Substitutions in a minibinder against antibiotic biosynthesis monooxygenase

The target is antibiotic biosynthesis monooxygenase from a Rhodospirillales bacterium.

Target sequence: MAKFVVVVLFKAKPGHLEEIRSLMMANAEISVAEEENCYQFDVVRRQDDENAFIFYETYKDLASFEYHLTTDHSIAFNAKLKEMGDKTERIPMRCEMISG

Starting binder sequence: QPSPFAGIKEDISDETRQEIIEQLEDFLENLTLAPAVRARLEELAEALKAGENFFAVLRRMGSFRSIN

Predicted structure:
């Protein structure tokens, strides 16, 4: 049962989405496929901006999210974002699941 | 074992490399890590300090992962 949730607001500047798209999608897909305690990692694109996304991530607990941060797919995505600098914006929000 | 990083040939800048090393060292110092995870992060940090291409290191290290 997921008790820890992360919501990420993510945006790439126009013309820079393709630089990150493959790692963005790999991070989401591999997290669910390979992390026992990552239950959901949805990448949704905003209807009002083709370069703006929301990640909806659910984990068993905080420790499971911290494990996610140490995985190759998470580290690779983060490293590429650091390299891209101000070409992307990311606002993570750590949340508690209160429904369900 | 497929590598999710296949085809990524470019390396990260020296600035980004240093930032990732610092992040890995922060994880090693501040998180409670299973021994295998700790060893893997230490290996990655040391390879990056040695100047290896970041994605090449991940491809090499990714060969240890099982696919369910």
């Amino acid at each position: 049962m997921a008790k820890f949730v992360v919501v990420v607001l993510f945006k790439a500047k126009p013309g820079h989405l393709e630089e990150i798209r493959s790692l963005m999608m790999a991070n989401a897909e591999i997290s669910v496929a390979e992390e026992e305690n990552c239950y959901q990692f949805d990448v949704v694109r905003r209807q009002d901006d083709e370069n703006a996304f929301i990640f909806y991530e659910t984990y068993k607990d905080l420790a499971s999210f911290e494990y996610h941060l140490t995985t190759d797919h998470s580290i690779a995505f983060n490293a590429k974002l650091k390299e891209m600098g101000d070409k992307t914006e990311r606002i993570p929000m750590r949340c508690e699941m209160i429904s369900g | 074992q497929p590598s999710p990083f296949a085809g990524i040939k470019e390396d990260i800048s020296d600035e980004t490399r240093q930032e990732i090393i610092e992040q890995l060292e922060d994880f090693l110092e501040n998180l409670t890590l299973a021994p295998a995870v700790r060893a893997r992060l230490e290996e990655l940090a040391e390879a990056l300090k040695a100047g290896e291409n970041f994605f090449a290191v991940l491809r090499r290290m990714g060969s240890f992962r099982s696919i369910n």

All structures and outcomes here are computed from a structural model, so they are plausible predictions that no measurement has confirmed.

Step 1 changes L to V at position 31 of the binder, and the predicted effect is strongly negative. In the parent, here the starting design, L31 sits in a loop and rests against target E66. The variant has no reliable placement on the target. Valine is shorter and may not reach the glutamate's carbon stem.

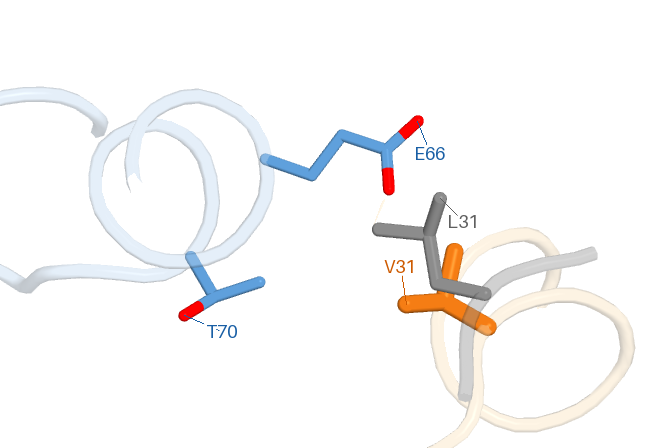
L to V at position 31 with target E66 and T70, showing the old side chain in gray, the new one in orange and target residues in blue. The close-ups each come from a single predicted structure, whose polar contacts are dashed; the text goes by what most predictions agree on, which may be fewer bonds.

Step 2, E to R at position 10, is predicted to diminish binding. Loop residue E10 only grazes target K80, but their charges are complementary. Arginine puts a positive charge close to that lysine, and repulsion is the likely cost. The parent is kept.

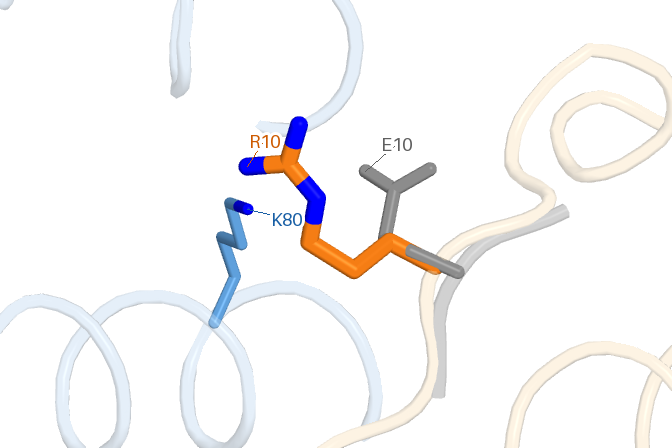
E to R at position 10, with target K80.

In step 3, L to K at position 58 is predicted to diminish binding sharply. L58, in helix 3, packs against target D72 and A76, and with lysine the model finds no convincing complex. Although the aspartate might seem a good partner for lysine, the site probably suits a nonpolar side chain better than a charge that must shed its water.

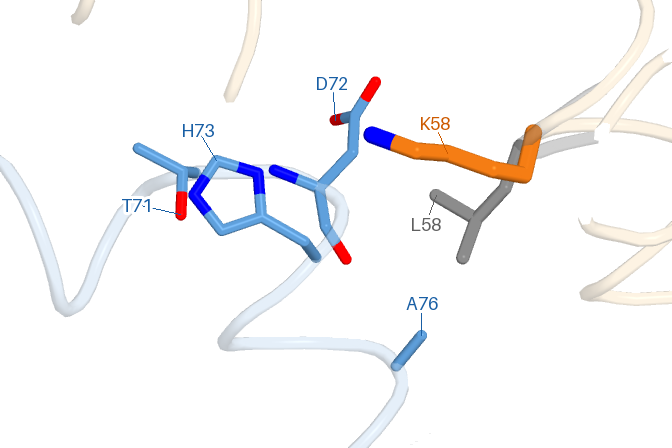
L to K at position 58, overlaid on the parent's pose, with target T71, D72, H73 and A76.

Step 4 substitutes L to E at position 24, with a large negative predicted effect. L24, in helix 1, makes only marginal contact with target I75, yet the variant cannot be docked with confidence. So light a contact hardly explains the loss; the charge may instead disturb the binder's own hydrophobic packing.

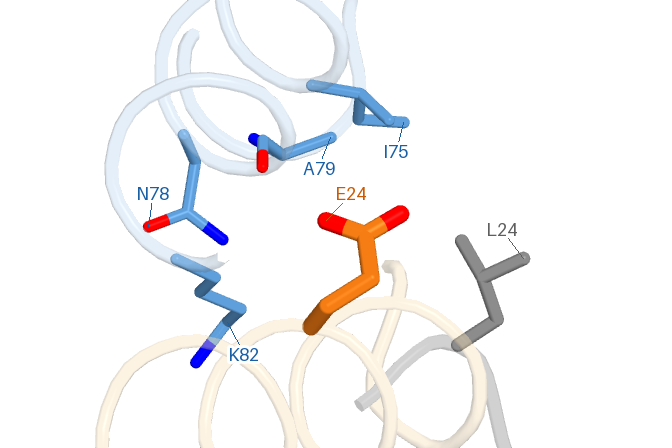
L to E at position 24, overlaid on the parent's pose, with target I75, N78, A79 and K82.

Step 5 combines E to H at position 10, L to F at position 24, L to V at position 33 and S to Q at position 66. Predicted binding falls steeply. In the parent, E10, L24 and L33 brush target K80, I75 and T70 respectively, while S66 has no lasting partner. The variant's pose is uncertain, and no single substitution can be blamed.

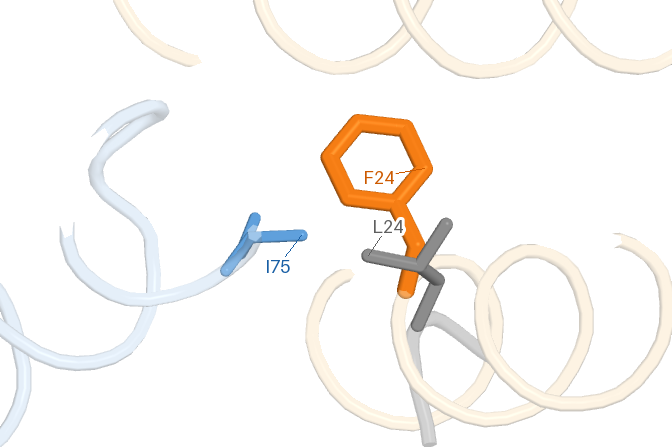
L to F at position 24, with target I75.

For step 6, L to F at position 44, the predicted effect is strongly negative. L44, in helix 2, makes a hydrophobic contact with target I75, whereas the variant has no dependable pose. Phenylalanine is also hydrophobic, so the problem is probably the size and shape of its ring.

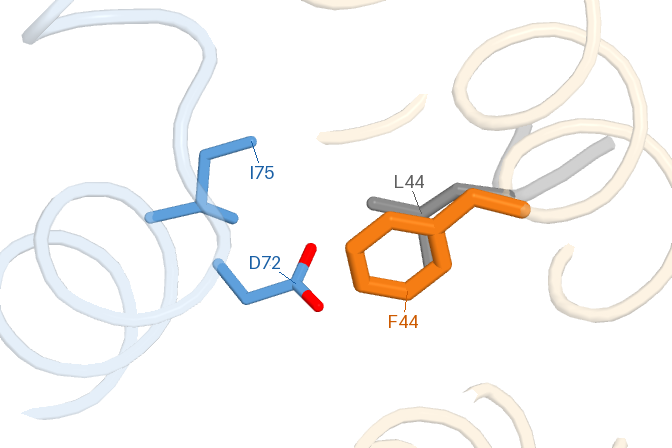
L to F at position 44, with target D72 and I75.

Step 7 changes L to M at position 58 and is predicted to diminish binding, though less than lysine does. Leucine's fit against target D72 and A76 again gives way to an uncertain complex. Methionine keeps the nonpolar character, which suggests that leucine's branched shape matters too. The starting design is still the parent.

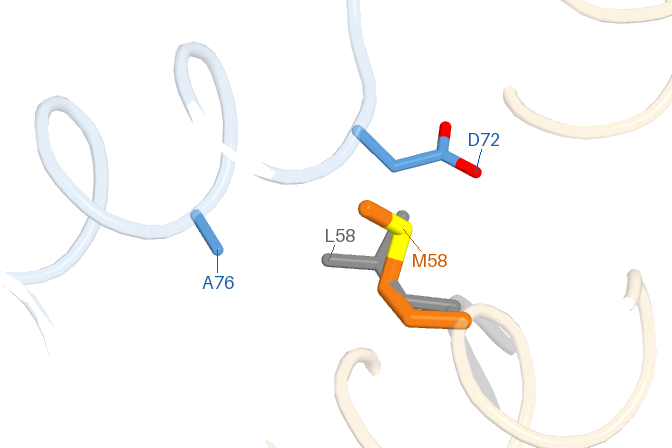
L to M at position 58, with target D72 and A76.

Step 8, V to A at position 57, is predicted to boost binding and becomes the parent. Neither side chain at this helix 3 position holds a contact with the target. Elsewhere, binder F64 gains packing on target Y67, and binder L58 loses it on target A76. The benefit appears indirect, perhaps from a small adjustment in how the helix sits.

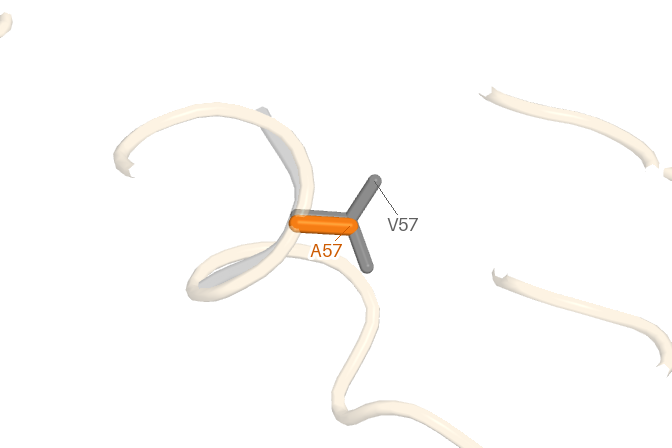
V to A at position 57, with no target residue near enough to draw.

Step 9 changes F to I at position 5. The predicted effect is positive, and the substitution is carried forward. Loop residue F5 lies against target L23, D72 and A76, while isoleucine only skims L23. Binder P4 moves from target I30 to A26, and binder I8 and F55 stop packing on target L23. In exchange, binder L58 regains target A76 and binder S63 hydrogen bonds to target D72, a rearrangement that may outweigh the lost ring.

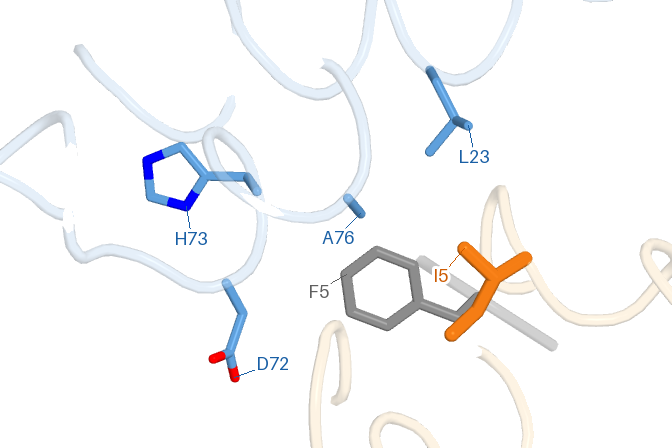
F to I at position 5, with target L23, D72, H73 and A76.

In step 10, L to M at position 24 has a negative predicted effect, so leucine stays. The faint contact with target I75 disappears, although binder I67 picks up packing on target I30. These small changes do not clearly account for the result.

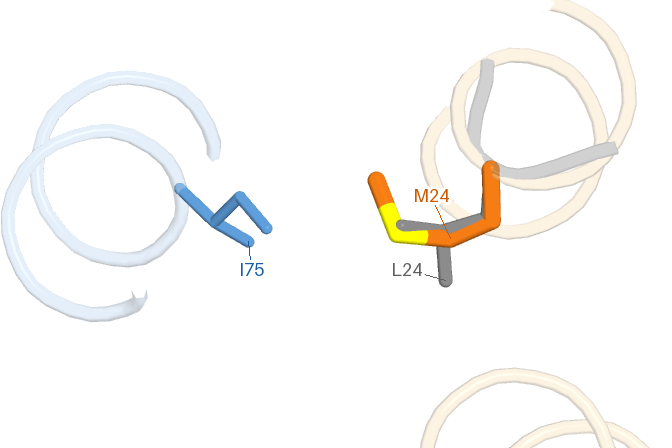
L to M at position 24, with target I75.

Step 11 pairs I to V at position 20 with N to Q at position 68. Together they are predicted to boost binding, and both enter the parent. In helix 1, I20 packs on target A79 and K82, while the shorter valine keeps only A79. Position 68, at the end of the chain, has no stable contact before or after, but neighboring I67 gains one with target I30. The credit cannot be divided between the substitutions.

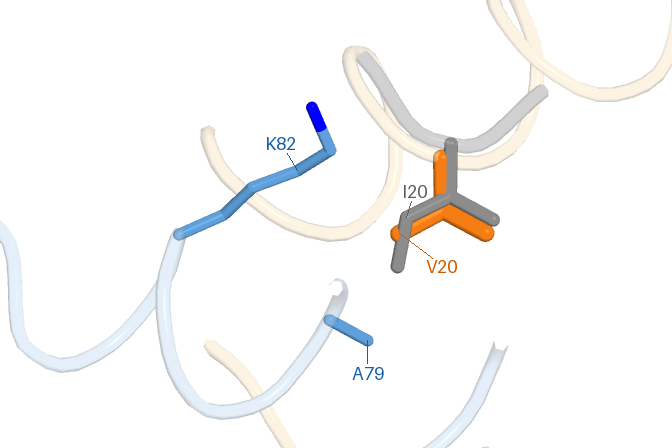
I to V at position 20, with target A79 and K82.

Step 12 makes I to F at position 5, Q to K at position 23, L to I at position 24 and E to A at position 46. The predicted effect is positive, giving a new parent. The restored F5 again covers target L23, D72 and A76. Binder positions 23 and 24 lose their light contacts with target K82 and I75, and position 46 in helix 2 remains without a partner.

The pose also shifts. Binder P4 leaves target S22, L23 and A26 for I30, binder I8 returns to target L23, and binder E10 forms a salt bridge with target K80. Since removing F5 is favorable in step 9, the ring may depend on its context, or the other substitutions may supply the gain.

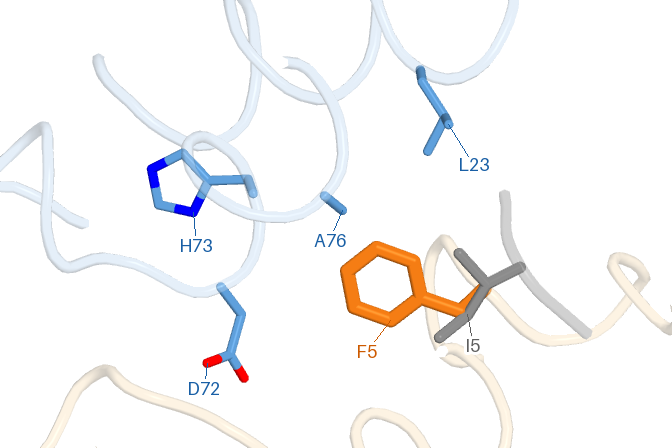
I to F at position 5, with target L23, D72, H73 and A76.

Step 13, Q to A at position 68, leaves predicted binding about the same, and the parent is retained. Q68 now grazes target E34 and Y67, while alanine grazes only Y67, and binder F64 loses its packing on target T71. These contacts seem to contribute little.

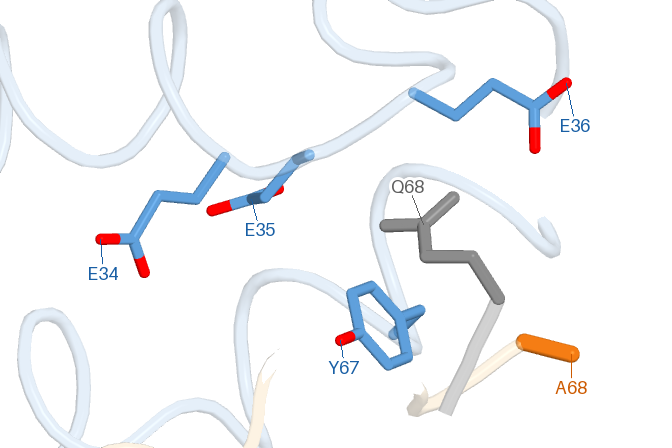
Q to A at position 68, with target E34, E35, E36 and Y67.

In step 14, Y replaces L at position 58, and the predicted effect is strongly negative. L58 packs on target D72 in this parent, and the variant has no trustworthy pose. A bulky ring with a polar tip probably fits poorly in the space leucine fills.

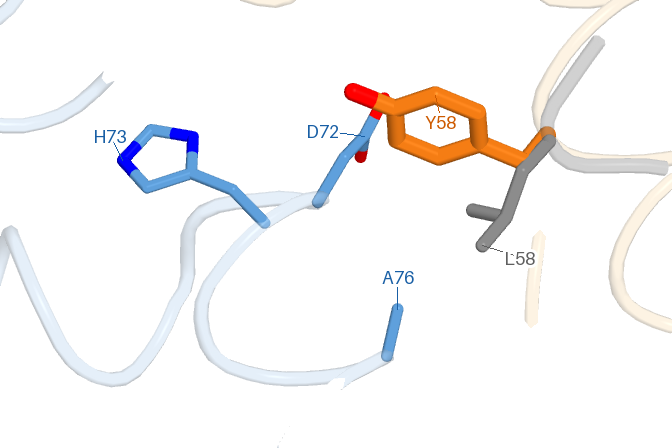
L to Y at position 58, overlaid on the parent's pose, with target D72, H73 and A76.

Step 15 combines S to M at position 13 with L to A at position 41, which is predicted to diminish binding greatly. Loop residue S13 hydrogen bonds to target E83 through both backbone and side chain, and L41 in helix 2 rests on target T70. The variant does not settle into a credible complex. Losing either the hydroxyl or the leucine's bulk could be responsible.

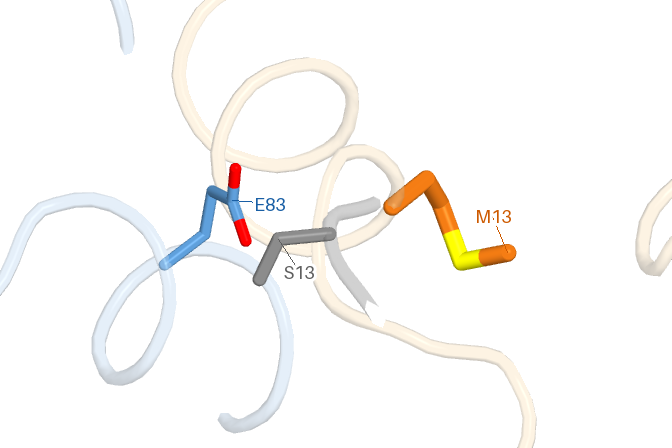
S to M at position 13, overlaid on the parent's pose, with target E83.

Step 16 introduces E to Q at position 19, F to I at position 27, L to Y at position 33 and I to W at position 67. The predicted effect is negative. In helix 1, Q19 still packs on target K82 but lacks glutamate's salt bridge, and I27 keeps target T70 but loses L69. In the loops, Y33 packs on target Y67 and T70 where leucine only brushed T70, and W67 makes a faint new contact with Y67. The helix 1 losses may outweigh these gains, though none is tested alone.

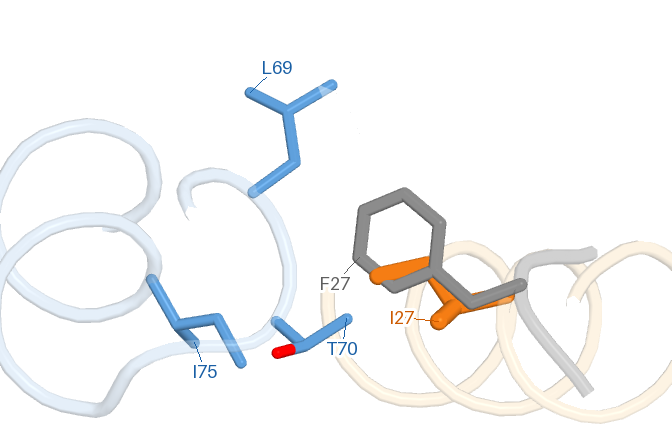
F to I at position 27, with target L69, T70 and I75.

Step 17 makes F to L at position 27, L to S at position 58, F to D at position 64 and Q to R at position 68. Predicted binding drops sharply. L27 keeps target L69 but trades T70 for I75, and S58 stays against target D72, adding a hydrogen bond. D64 hydrogen bonds to target Y67 in place of the ring's packing on Y67, T71 and D72, while R68 finds no steady partner.

Binder F5 also gains target A26, I30 and H73, but it and I8 leave target L23, and binder E10 loses its salt bridge to target K80. The new hydrogen bonds apparently cannot offset these losses. Position 58 is a suspect, given its other variants, but is not isolated here.

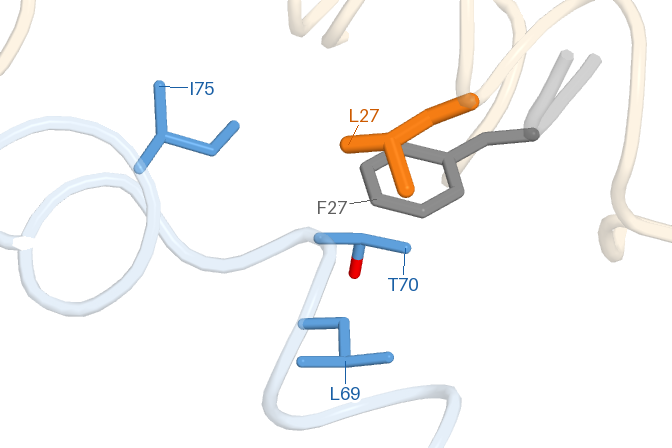
F to L at position 27, with target L69, T70 and I75.

Step 18, F to Q at position 64, is predicted to boost binding and is adopted. F64, in the C-terminal loop, packs on target Y67, T71 and D72, whereas glutamine makes no persistent contact. The contacts do not explain the gain, but it suggests that the ring is dispensable.

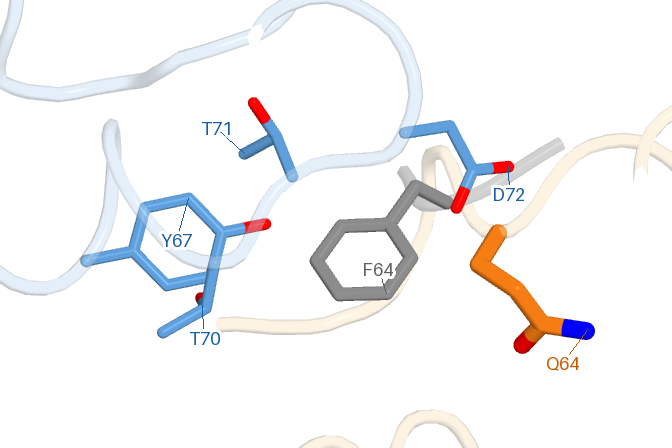
F to Q at position 64, with target Y67, T70, T71 and D72.

Step 19 changes S to H at position 13, with a large negative predicted effect, and serine is kept. The parent's hydrogen bonds to target E83 give way to an unreliable pose. Histidine can also hydrogen bond, but probably lacks the compact geometry that lets serine's hydroxyl and backbone meet the same glutamate. This would fit step 15 as well.

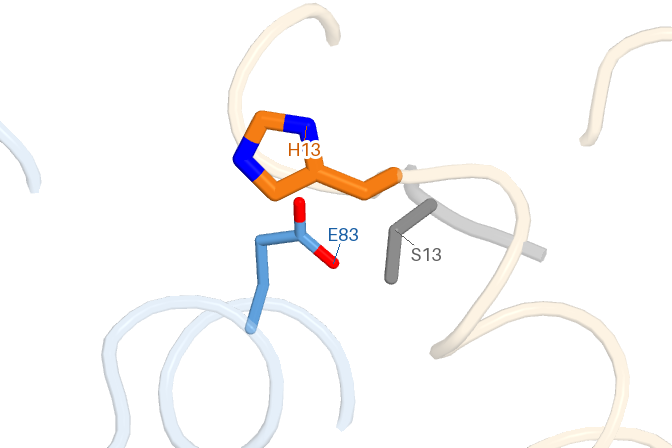
S to H at position 13, overlaid on the parent's pose, with target E83.

The best design overall comes from step 18. It has a confidently modelled interface and is predicted to bind far better than the start. It carries I to V at position 20, Q to K at 23, L to I at 24, E to A at 46, V to A at 57, F to Q at 64 and N to Q at 68.

Final binder sequence: QPSPFAGIKEDISDETRQEVIEKIEDFLENLTLAPAVRARLEELAAALKAGENFFAALRRMGSQRSIQ

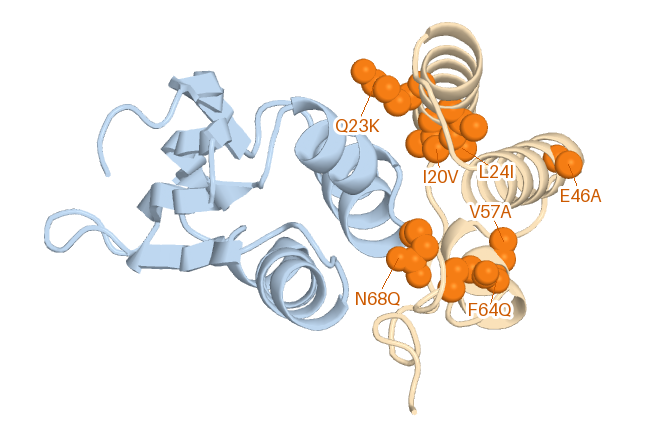
The final complex, with the target in pale blue, the binder in pale orange and side chains that differ from the start as orange spheres.

The predictions favor closely fitted nonpolar side chains along the target's helices. Binder L58 lies on target D72 and A76, L44 on I75 and L31 on E66, and every replacement tried for these leucines is unfavorable. Binder F54 covers target I75, A76 and A79, with V20 also on A79, while binder F27, V37 and L41 cover target Y67, L69 and T70. Binder F5, I8 and F55 gather on target L23, with P4 on target I30, although isoleucine also serves at position 5.

Around this packing, the predictions favor matched polar partners: a small serine at binder position 13, alongside T16, for target E83; glutamates at 10 and 19 for target K80 and K82; and arginines at 40 and 65 for target D72 and E34. They disfavor a positive charge at position 10, bulk at 13, rings at 44 and 58, and charge at 24 or 58. Room for improvement appears mostly at positions with little direct contact in the final complex, such as 57 and 64.